# Shaping a nanobody against a bacterial nucleotidyltransferase domain

The starting design is a 117-residue nanobody that lies against a bacterial nucleotidyltransferase domain protein, using all three CDR loops and part of its framework.

Target: MPINEEILKIKDIILNSVDCERIYLFGSYAYGTPTADSDYDFYVVLKDDFPEKPIIAMEMINRSLMNFNTRMPIDVLANYKNRFEYRSSQPTIERKINKEGILLYG

Starting nanobody: QVQLQESGGGLVQAGGSLRLSCKASGIEFFVDQLTWYRQAPGKERELVALITFFGRRRTVDSVKGRFTISRDNVQNTVYLEMNNLKPEDTAVYYCNADLYDEVEDYWGQGTQVTVSS

Folding the sequences together gives this model.
Amino acid sequence: MPINEEILKIKDIILNSVDCERIYLFGSYAYGTPTADSDYDFYVVLKDDFPEKPIIAMEMINRSLMNFNTRMPIDVLANYKNRFEYRSSQPTIERKINKEGILLYG
Amino acid sequence: QVQLQESGGGLVQAGGSLRLSCKASGIEFFVDQLTWYRQAPGKERELVALITFFGRRRTVDSVKGRFTISRDNVQNTVYLEMNNLKPEDTAVYYCNADLYDEVEDYWGQGTQVTVSS
């Protein structure tokens, strides 16, 4: 599926919300066939020196997205770069994202 | 010494329901994110659902509307309510916690769910 205008706008909002190394699109819009019930799924690789825990980064991004008008729910996951790399070596969602996700920024 | 222990798996007919539990011990339950994965025979482990400290929940598309994740802070337990089960839901279900320290992630031993037609 081609990257649509909404996905690019969400990526820009994320970039303005947190200091990050990479942003991936994953899930149905990256490697599946999206349906009417599908979420937009983003994974944010934070810099290792990002000053907050990843759960706080996710809330910062969610707050920035509150007024973005889209039909689809937007899900955001985040972790530090060193945790993303470690978990990519394990059978986790990060491995699938690193292998099959669409890199939107980085 | 955090430990995660899954329970609630079993054999169920298609259309049936199960409730899985993941009990955390050795730490206060304020784990930032607790995740359910599953692994079917011959397939890679895949994300099923997660819940965060702030109560945000996510389920993957293949189980959306059928599975619900919740948490009970008094019991230090996260639940996966599985309804309208299908044979393709057959897998070992694992819970996982990331505490963002330098140690490895915490995984449970897994609980088998088998859905017969």
């Amino acid at each position: 599926m081609p990257i649509n205008e909404e996905i690019l706008k969400i990526k820009d909002i994320i970039l303005n919300s947190v200091d990050c190394e990479r942003i991936y699109l994953f899930g149905s819009y990256a490697y599946g066939t999206p349906t009417a019930d599908s979420d937009y799924d983003f994974y944010v690789v934070l810099k290792d020196d990002f000053p907050e825990k990843p759960i706080i980064a996710m809330e910062m991004i969610n707050r920035s997205l509150m007024n973005f008008n889209t039909r689809m729910p937007i899900d955001v996951l985040a972790n530090y770069k060193n945790r993303f790399e470690y978990r990519s070596s394990q059978p986790t969602i990060e491995r699938k994202i690193n292998k099959e996700g669409i890199l939107l920024y980085g | 010494q955090v430990q995660l222990q899954e329970s609630g798996g079993g054999l169920v007919q298609a259309g049936g329901s199960l409730r899985l539990s993941c009990k955390a011990s050795g730490i206060e339950f304020f784990v930032d994110q607790l995740t359910w994965y599953r692994q079917a025979p011959g397939k890679e482990r895949e994300l099923v659902a997660l819940i965060t400290f702030f109560g945000r929940r996510r389920t993957v598309d293949s189980v959306k509307g059928r599975f619900t994740i919740s948490r009970d802070n008094v019991q230090n337990t996260v639940y996966l309510e599985m309804n309208n089960l299908k044979p393709e839901d057959t897998a070992v279900y694992y819970c996982n916690a990331d505490l963002y320290d330098e140690v490895e992630d915490y995984w449970g031993q897994g609980t088998q769910v088998t859905v017969s037609s």

Numbering runs sequentially along each chain rather than following an antibody scheme. All structures here are computed, and each effect comes from comparing modelled interfaces, not from measurement.

CDR1 and CDR2 meet the target helix carrying I55 and E59, and CDR2 extends to the strand residues D41, D75 and L77. Acidic side chains in CDR3 face the target's R83 and R87, while the framework covers its P91, T92 and I93. Each round mutates the best design so far, called the parent, and is judged against it.

## Contacts across the three loops

Round 1. What happens with T52K in CDR2 and N96G in CDR3?

Result: The pair is predicted to diminish binding sharply. In the parent, T52 rests against target I55 and N96 hydrogen-bonds to target R87. Lysine may crowd the first site and glycine cannot supply the side-chain bond, but the variant has no reliable placement to confirm either idea. The parent stays.

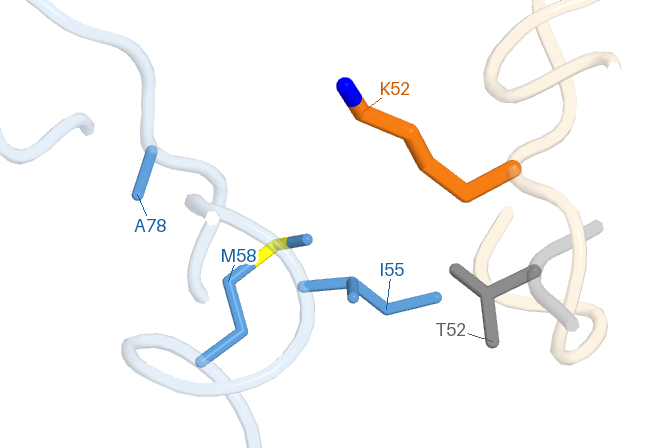
T52K near target I55, M58 and A78, with the old side chain gray, the new one orange and target residues blue. Throughout, dashed lines are the polar contacts of just the one model drawn; a bond that most other predictions lack is treated as absent in the text.

Round 2. How does D32I in CDR1 fare?

Result: It is predicted to diminish binding and is dropped. D32 forms a salt bridge with target K53 and touches I55. The variant's position is uncertain, but isoleucine's extra hydrophobic surface probably fails to repay the lost charge pair.

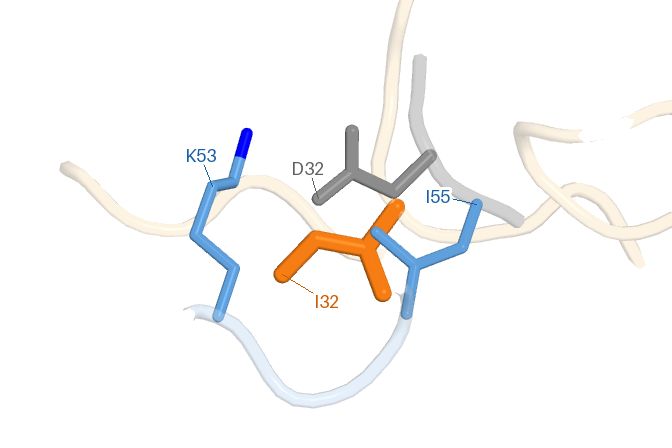
D32I beside target K53 and I55, with the variant laid onto the earlier design's pose.

Round 3. What about R58T in CDR2 with D105E in CDR3?

Result: Together they are predicted to diminish binding, so the parent remains. R58 forms salt bridges with target D41 and D75, as D105 does with target R83 and R87. Threonine removes one charge and glutamate extends the reach of the other. With no dependable pose, either could be responsible.

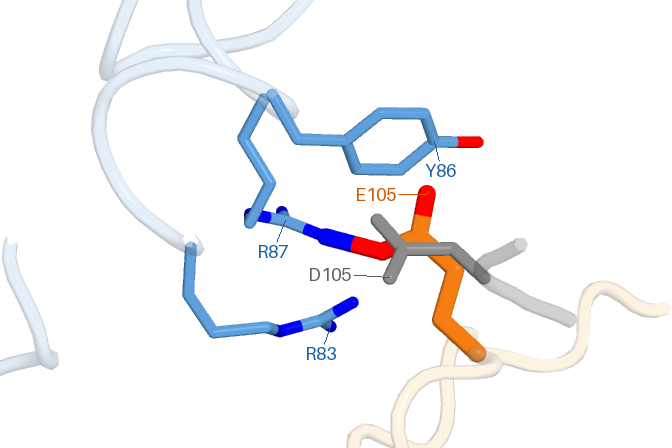
D105E near target R83, Y86 and R87.

Round 4. What do T52S and R58G, both in CDR2, do?

Result: They are predicted to diminish binding greatly and are discarded. Serine lacks a methyl group to offer target I55, and glycine leaves nothing to reach D41 and D75. Lost contact surface is a plausible cause, though the complex cannot be modelled with confidence.

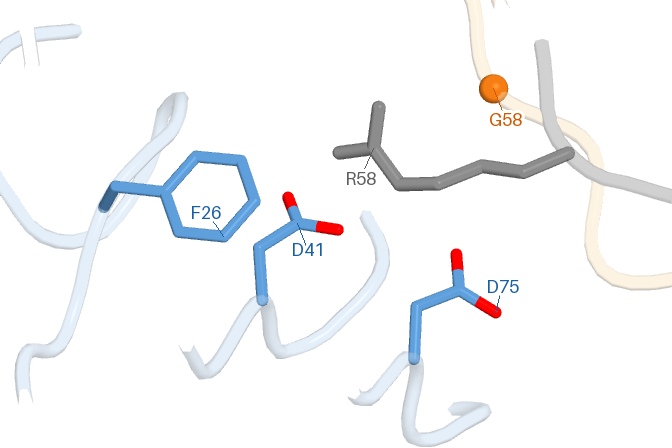
R58G near target F26, D41 and D75.

## CDR3 and the helix around target R83

Round 5. How do L99N and V103P change CDR3?

Result: The combination is predicted to boost binding and becomes the parent. L99 has no lasting contact, and N99 only grazes target K53. Where V103 brushes target R83, P103 hydrogen-bonds to it through the backbone, although framework Y37 loses its bond to target R87. Proline may hold the loop in a helpful shape, but neither mutation is tested alone.

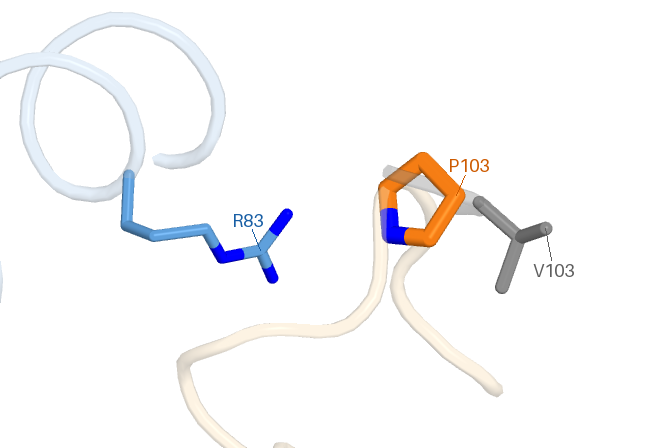
V103P beside target R83.

Round 6. What does D105Q in CDR3 do by itself?

Result: This mutation is predicted to diminish binding severely and is not kept. D105 pairs with target R83 and R87 and lies against Y86. Glutamine is polar but neutral, and the variant has no trustworthy pose, suggesting that negative charge matters beside these arginines.

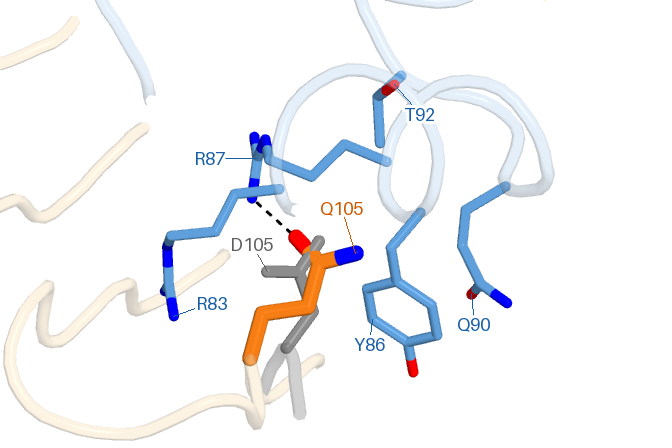
D105Q among target R83, Y86, R87, Q90 and T92.

Round 7. And R56N in CDR2 with D105W in CDR3?

Result: The pair is predicted to diminish binding, and the parent stands. R56 lies against target N62, which the shorter asparagine may not reach. Tryptophan can stack with arginines but cannot reproduce D105's salt bridges. Both explanations are tentative because the placement is unreliable.

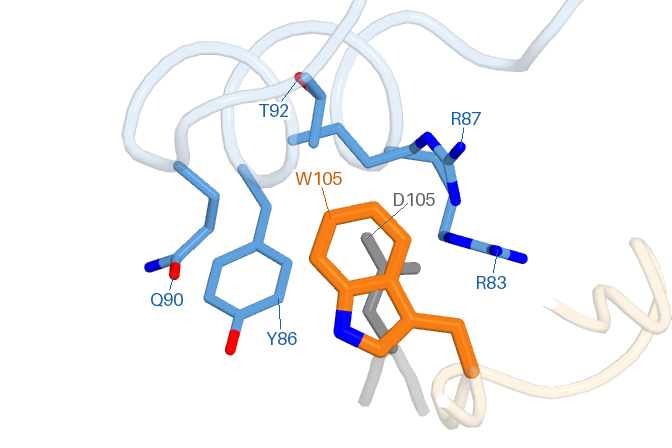
D105W among target R83, Y86, R87, Q90 and T92.

## CDR2 and the tip of CDR3

Round 8. What follows from R56A in CDR2 and Y100S in CDR3?

Result: These mutations are predicted to diminish binding and are set aside. A56 loses touch with target N62. The ring of Y100 covers target P54, I55 and N79, whereas serine reaches only P54. The binder's D101 gains a salt bridge with target K53, apparently too little to offset the smaller side chains.

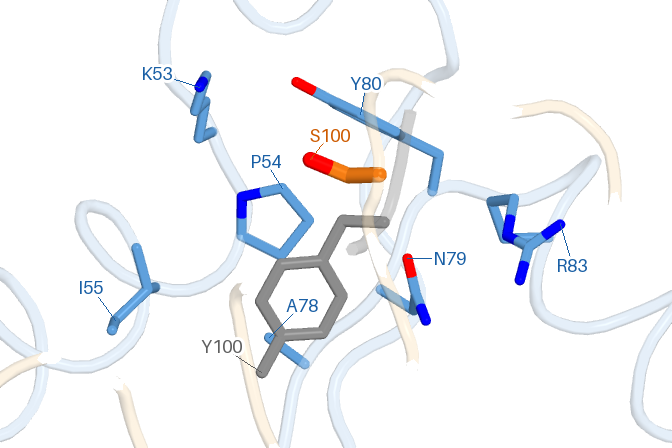
Y100S near target K53, P54, I55, N79 and R83.

Round 9. How does CDR2 respond to T52I and R56T?

Result: The change is predicted to diminish binding, leaving the parent in place. I52 sits against target I55 and M58, more contact than threonine makes. However, T56 gives up target N62, and the binder's F54 loses target E59. These losses may outweigh the added hydrophobic contact.

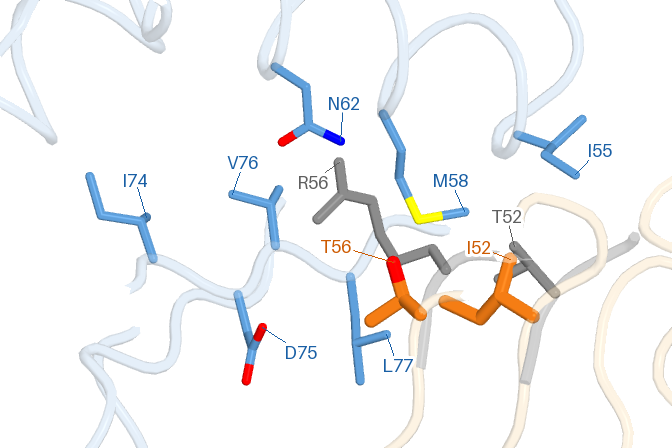
T52I and R56T near target I55, M58, N62, D75 and L77.

Round 10. What is the effect of R58Y in CDR2?

Result: It is predicted to boost binding greatly and is carried forward. Arginine's salt bridges with target D41 and D75 give way to a tyrosine resting against F26, D75 and I93. Elsewhere, the binder's Y37 regains its bond to target R87, its E44 pairs with R95, and its T52 reaches M58. The site looks acidic, yet its hydrophobic neighbours seem to suit an aromatic ring better than a charge.

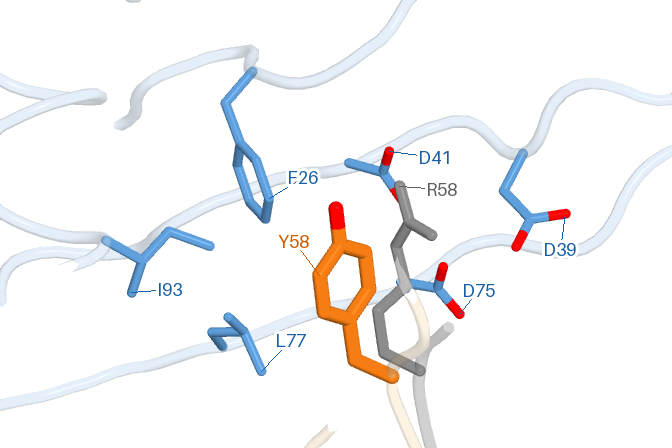
R58Y among target F26, D39, D41, D75, L77 and I93.

Round 11. What does E102P do in CDR3?

Result: The substitution is predicted to diminish binding and is dropped. E102 hydrogen-bonds to target R83 through its backbone. P102 makes no persistent contact, and neighbouring P103 also loses its bond to R83. Proline's restricted backbone may bend the loop unfavorably here.

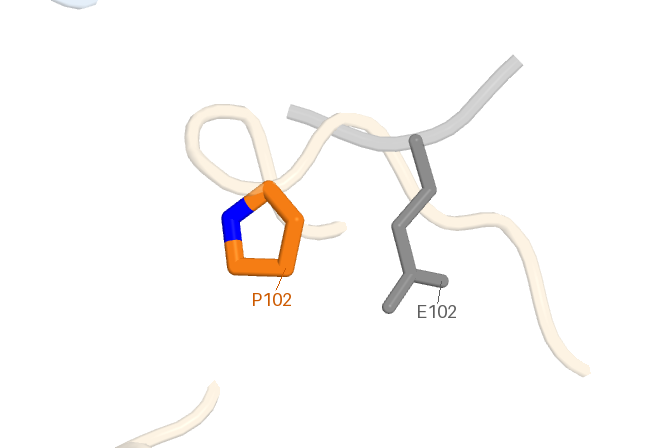
E102P, with the old binder laid onto the new pose and no target residue close enough to draw.

Round 12. How does R56S in CDR2 compare?

Result: Serine is predicted to diminish binding steeply, so arginine stays. In this parent, R56 forms a salt bridge with target E59 and lies along E59 and N62. S56 manages only a hydrogen bond to E59, which suggests that length, positive charge or both are needed.

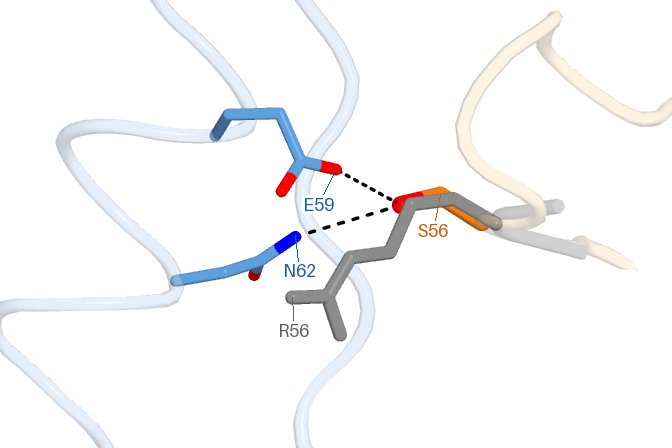
R56S beside target E59 and N62.

## CDR1 and its neighbouring loops

Round 13. What comes of F29S in CDR1 and D98E in CDR3?

Result: Together they are predicted to boost binding, giving a new parent. Neither residue at position 29 steadily touches the target. E98 keeps aspartate's hydrogen bond to target N79 and salt bridges with R83 and R87, and also lies along R87, though it approaches the like-charged E94. The longer acid may fit better, but its share cannot be separated from that of F29S.

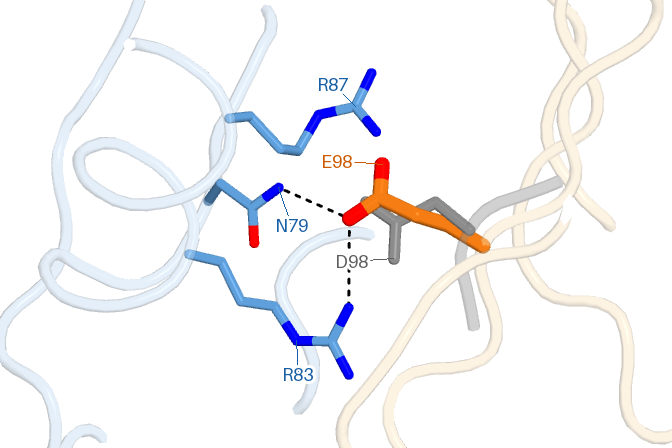
D98E near target N79, R83 and R87.

Round 14. What about E28T in CDR1 with R56T in CDR2?

Result: They are predicted to diminish binding heavily and are not retained. Position 28 has no stable contact before or after. T56 loses the salt bridge with target E59 and the contact with N62, while the binder's D32 no longer nestles against target K53 and I55.

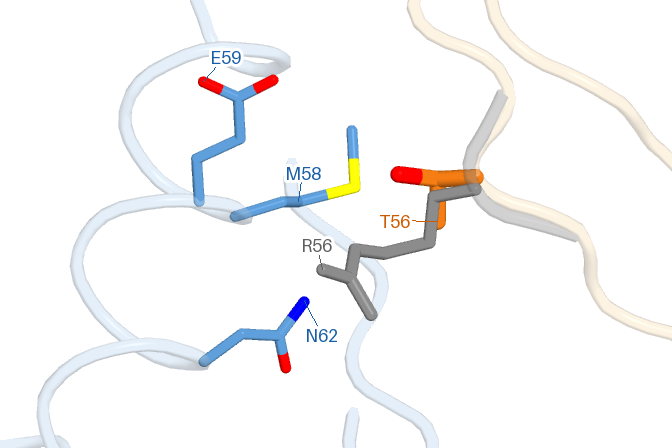
R56T near target M58, E59 and N62.

Round 15. How do F54L and R56T fare together in CDR2?

Result: This pair is predicted to diminish binding strongly, and the parent is kept. Leucine retains phenylalanine's contacts with target I55 and E59 but trades I56 for M58. T56 leaves target E59 and N62 for D75, and the binder's D32 loses its salt bridge with target K53.

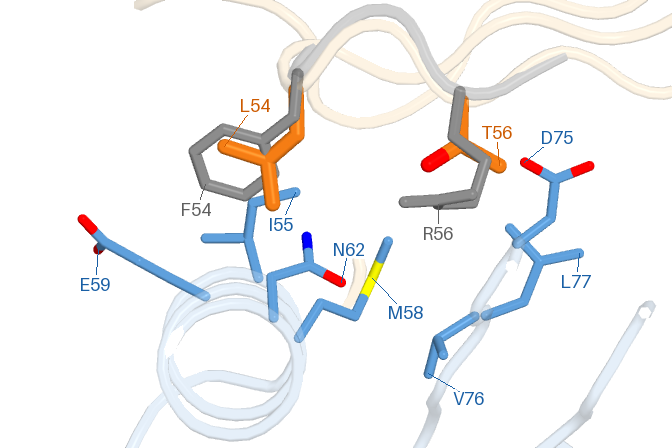
F54L and R56T near target I55, M58, E59, N62 and D75, with the old binder laid onto the new pose.

Round 16. What does R56T do alone?

Result: It is predicted to diminish binding sharply and is discarded. Threonine only skims target N62 and V76, the salt bridge with E59 disappears, and the binder's D32 loses target K53 and I55. R56T could therefore account for the previous two outcomes, leaving the effects of E28T and F54L unresolved.

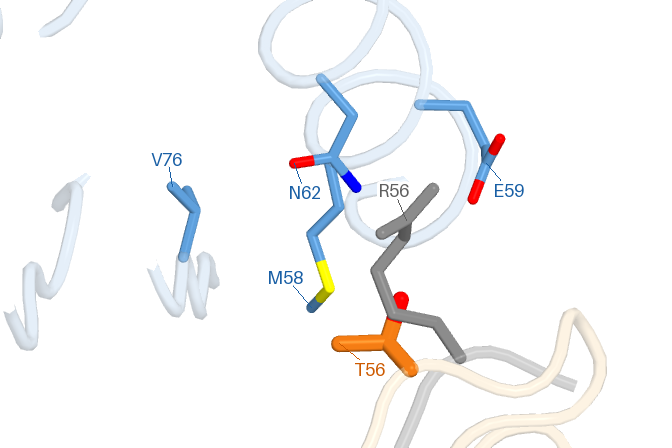
R56T near target M58, E59, N62 and V76.

Round 17. What happens with L34F in CDR1 and F53L in CDR2?

Result: Predicted binding is essentially unchanged, and the parent stays. Position 34 makes no regular contact, and either residue at 53 just brushes target I55. Some contacts shift elsewhere, but these hydrophobic swaps seem tolerated because they contribute little to the interface.

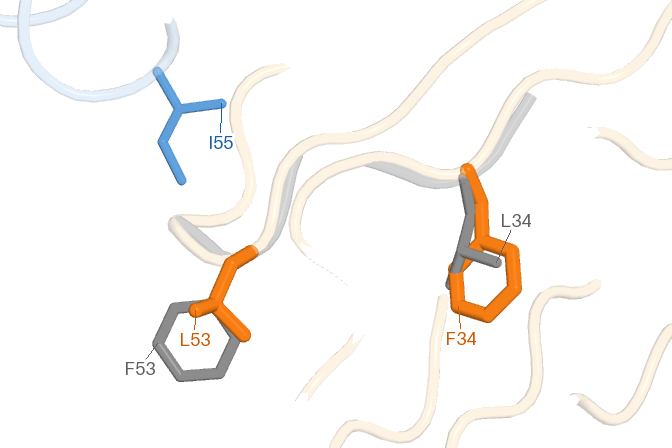
F53L and L34F, with target I55.

Round 18. How do F54W in CDR2 and N96Y in CDR3 turn out?

Result: The two are predicted to diminish binding greatly and are dropped. F54 fits against target I55, I56 and E59, while N96 now only grazes target R87. Either larger side chain might crowd the interface, but no credible pose emerges to show it.

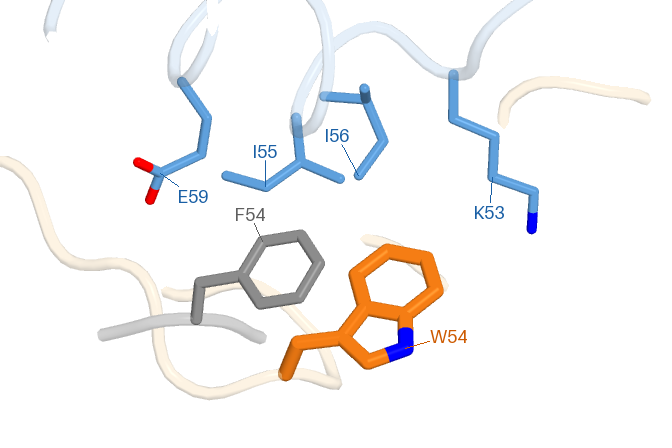
F54W near target K53, I55, I56 and E59.

## The whole interface

The best design comes from round 13 and carries F29S, R58Y, D98E, L99N and V103P. It has a confidently modelled interface and is predicted to bind far better than the start.

Final nanobody: QVQLQESGGGLVQAGGSLRLSCKASGIESFVDQLTWYRQAPGKERELVALITFFGRRYTVDSVKGRFTISRDNVQNTVYLEMNNLKPEDTAVYYCNAENYDEPEDYWGQGTQVTVSS

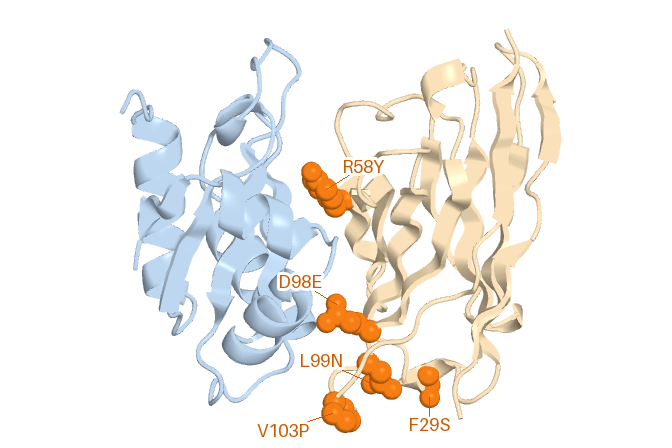
The final complex, with the target pale blue, the binder pale orange and side chains that differ from the start as orange spheres.

The predictions favor tyrosine at binder position 58, finally resting against target F26, D75 and L77, and arginine at 56, reaching target E59 and N62. They favor acidic side chains opposite the target's basic residues: D32 facing K53, and E98 and D105 facing the R83 and R87 patch.

Around these anchors, the best model keeps the binder's T52 and F54 on the helix at target I55, Y100 over target P54, and framework Y37, R45 and L47 over target P91 to I93. N99 and P103 are favored as a pair, and the CDR3 backbone at 102 bonds to target R83.

The predictions argue against short neutral residues at 56, removing the charge at 32 or 105, and proline at 102. With less certainty, since these changes come only in pairs, they also discourage enlarging 54 and 96 together or shrinking Y100 along with R56.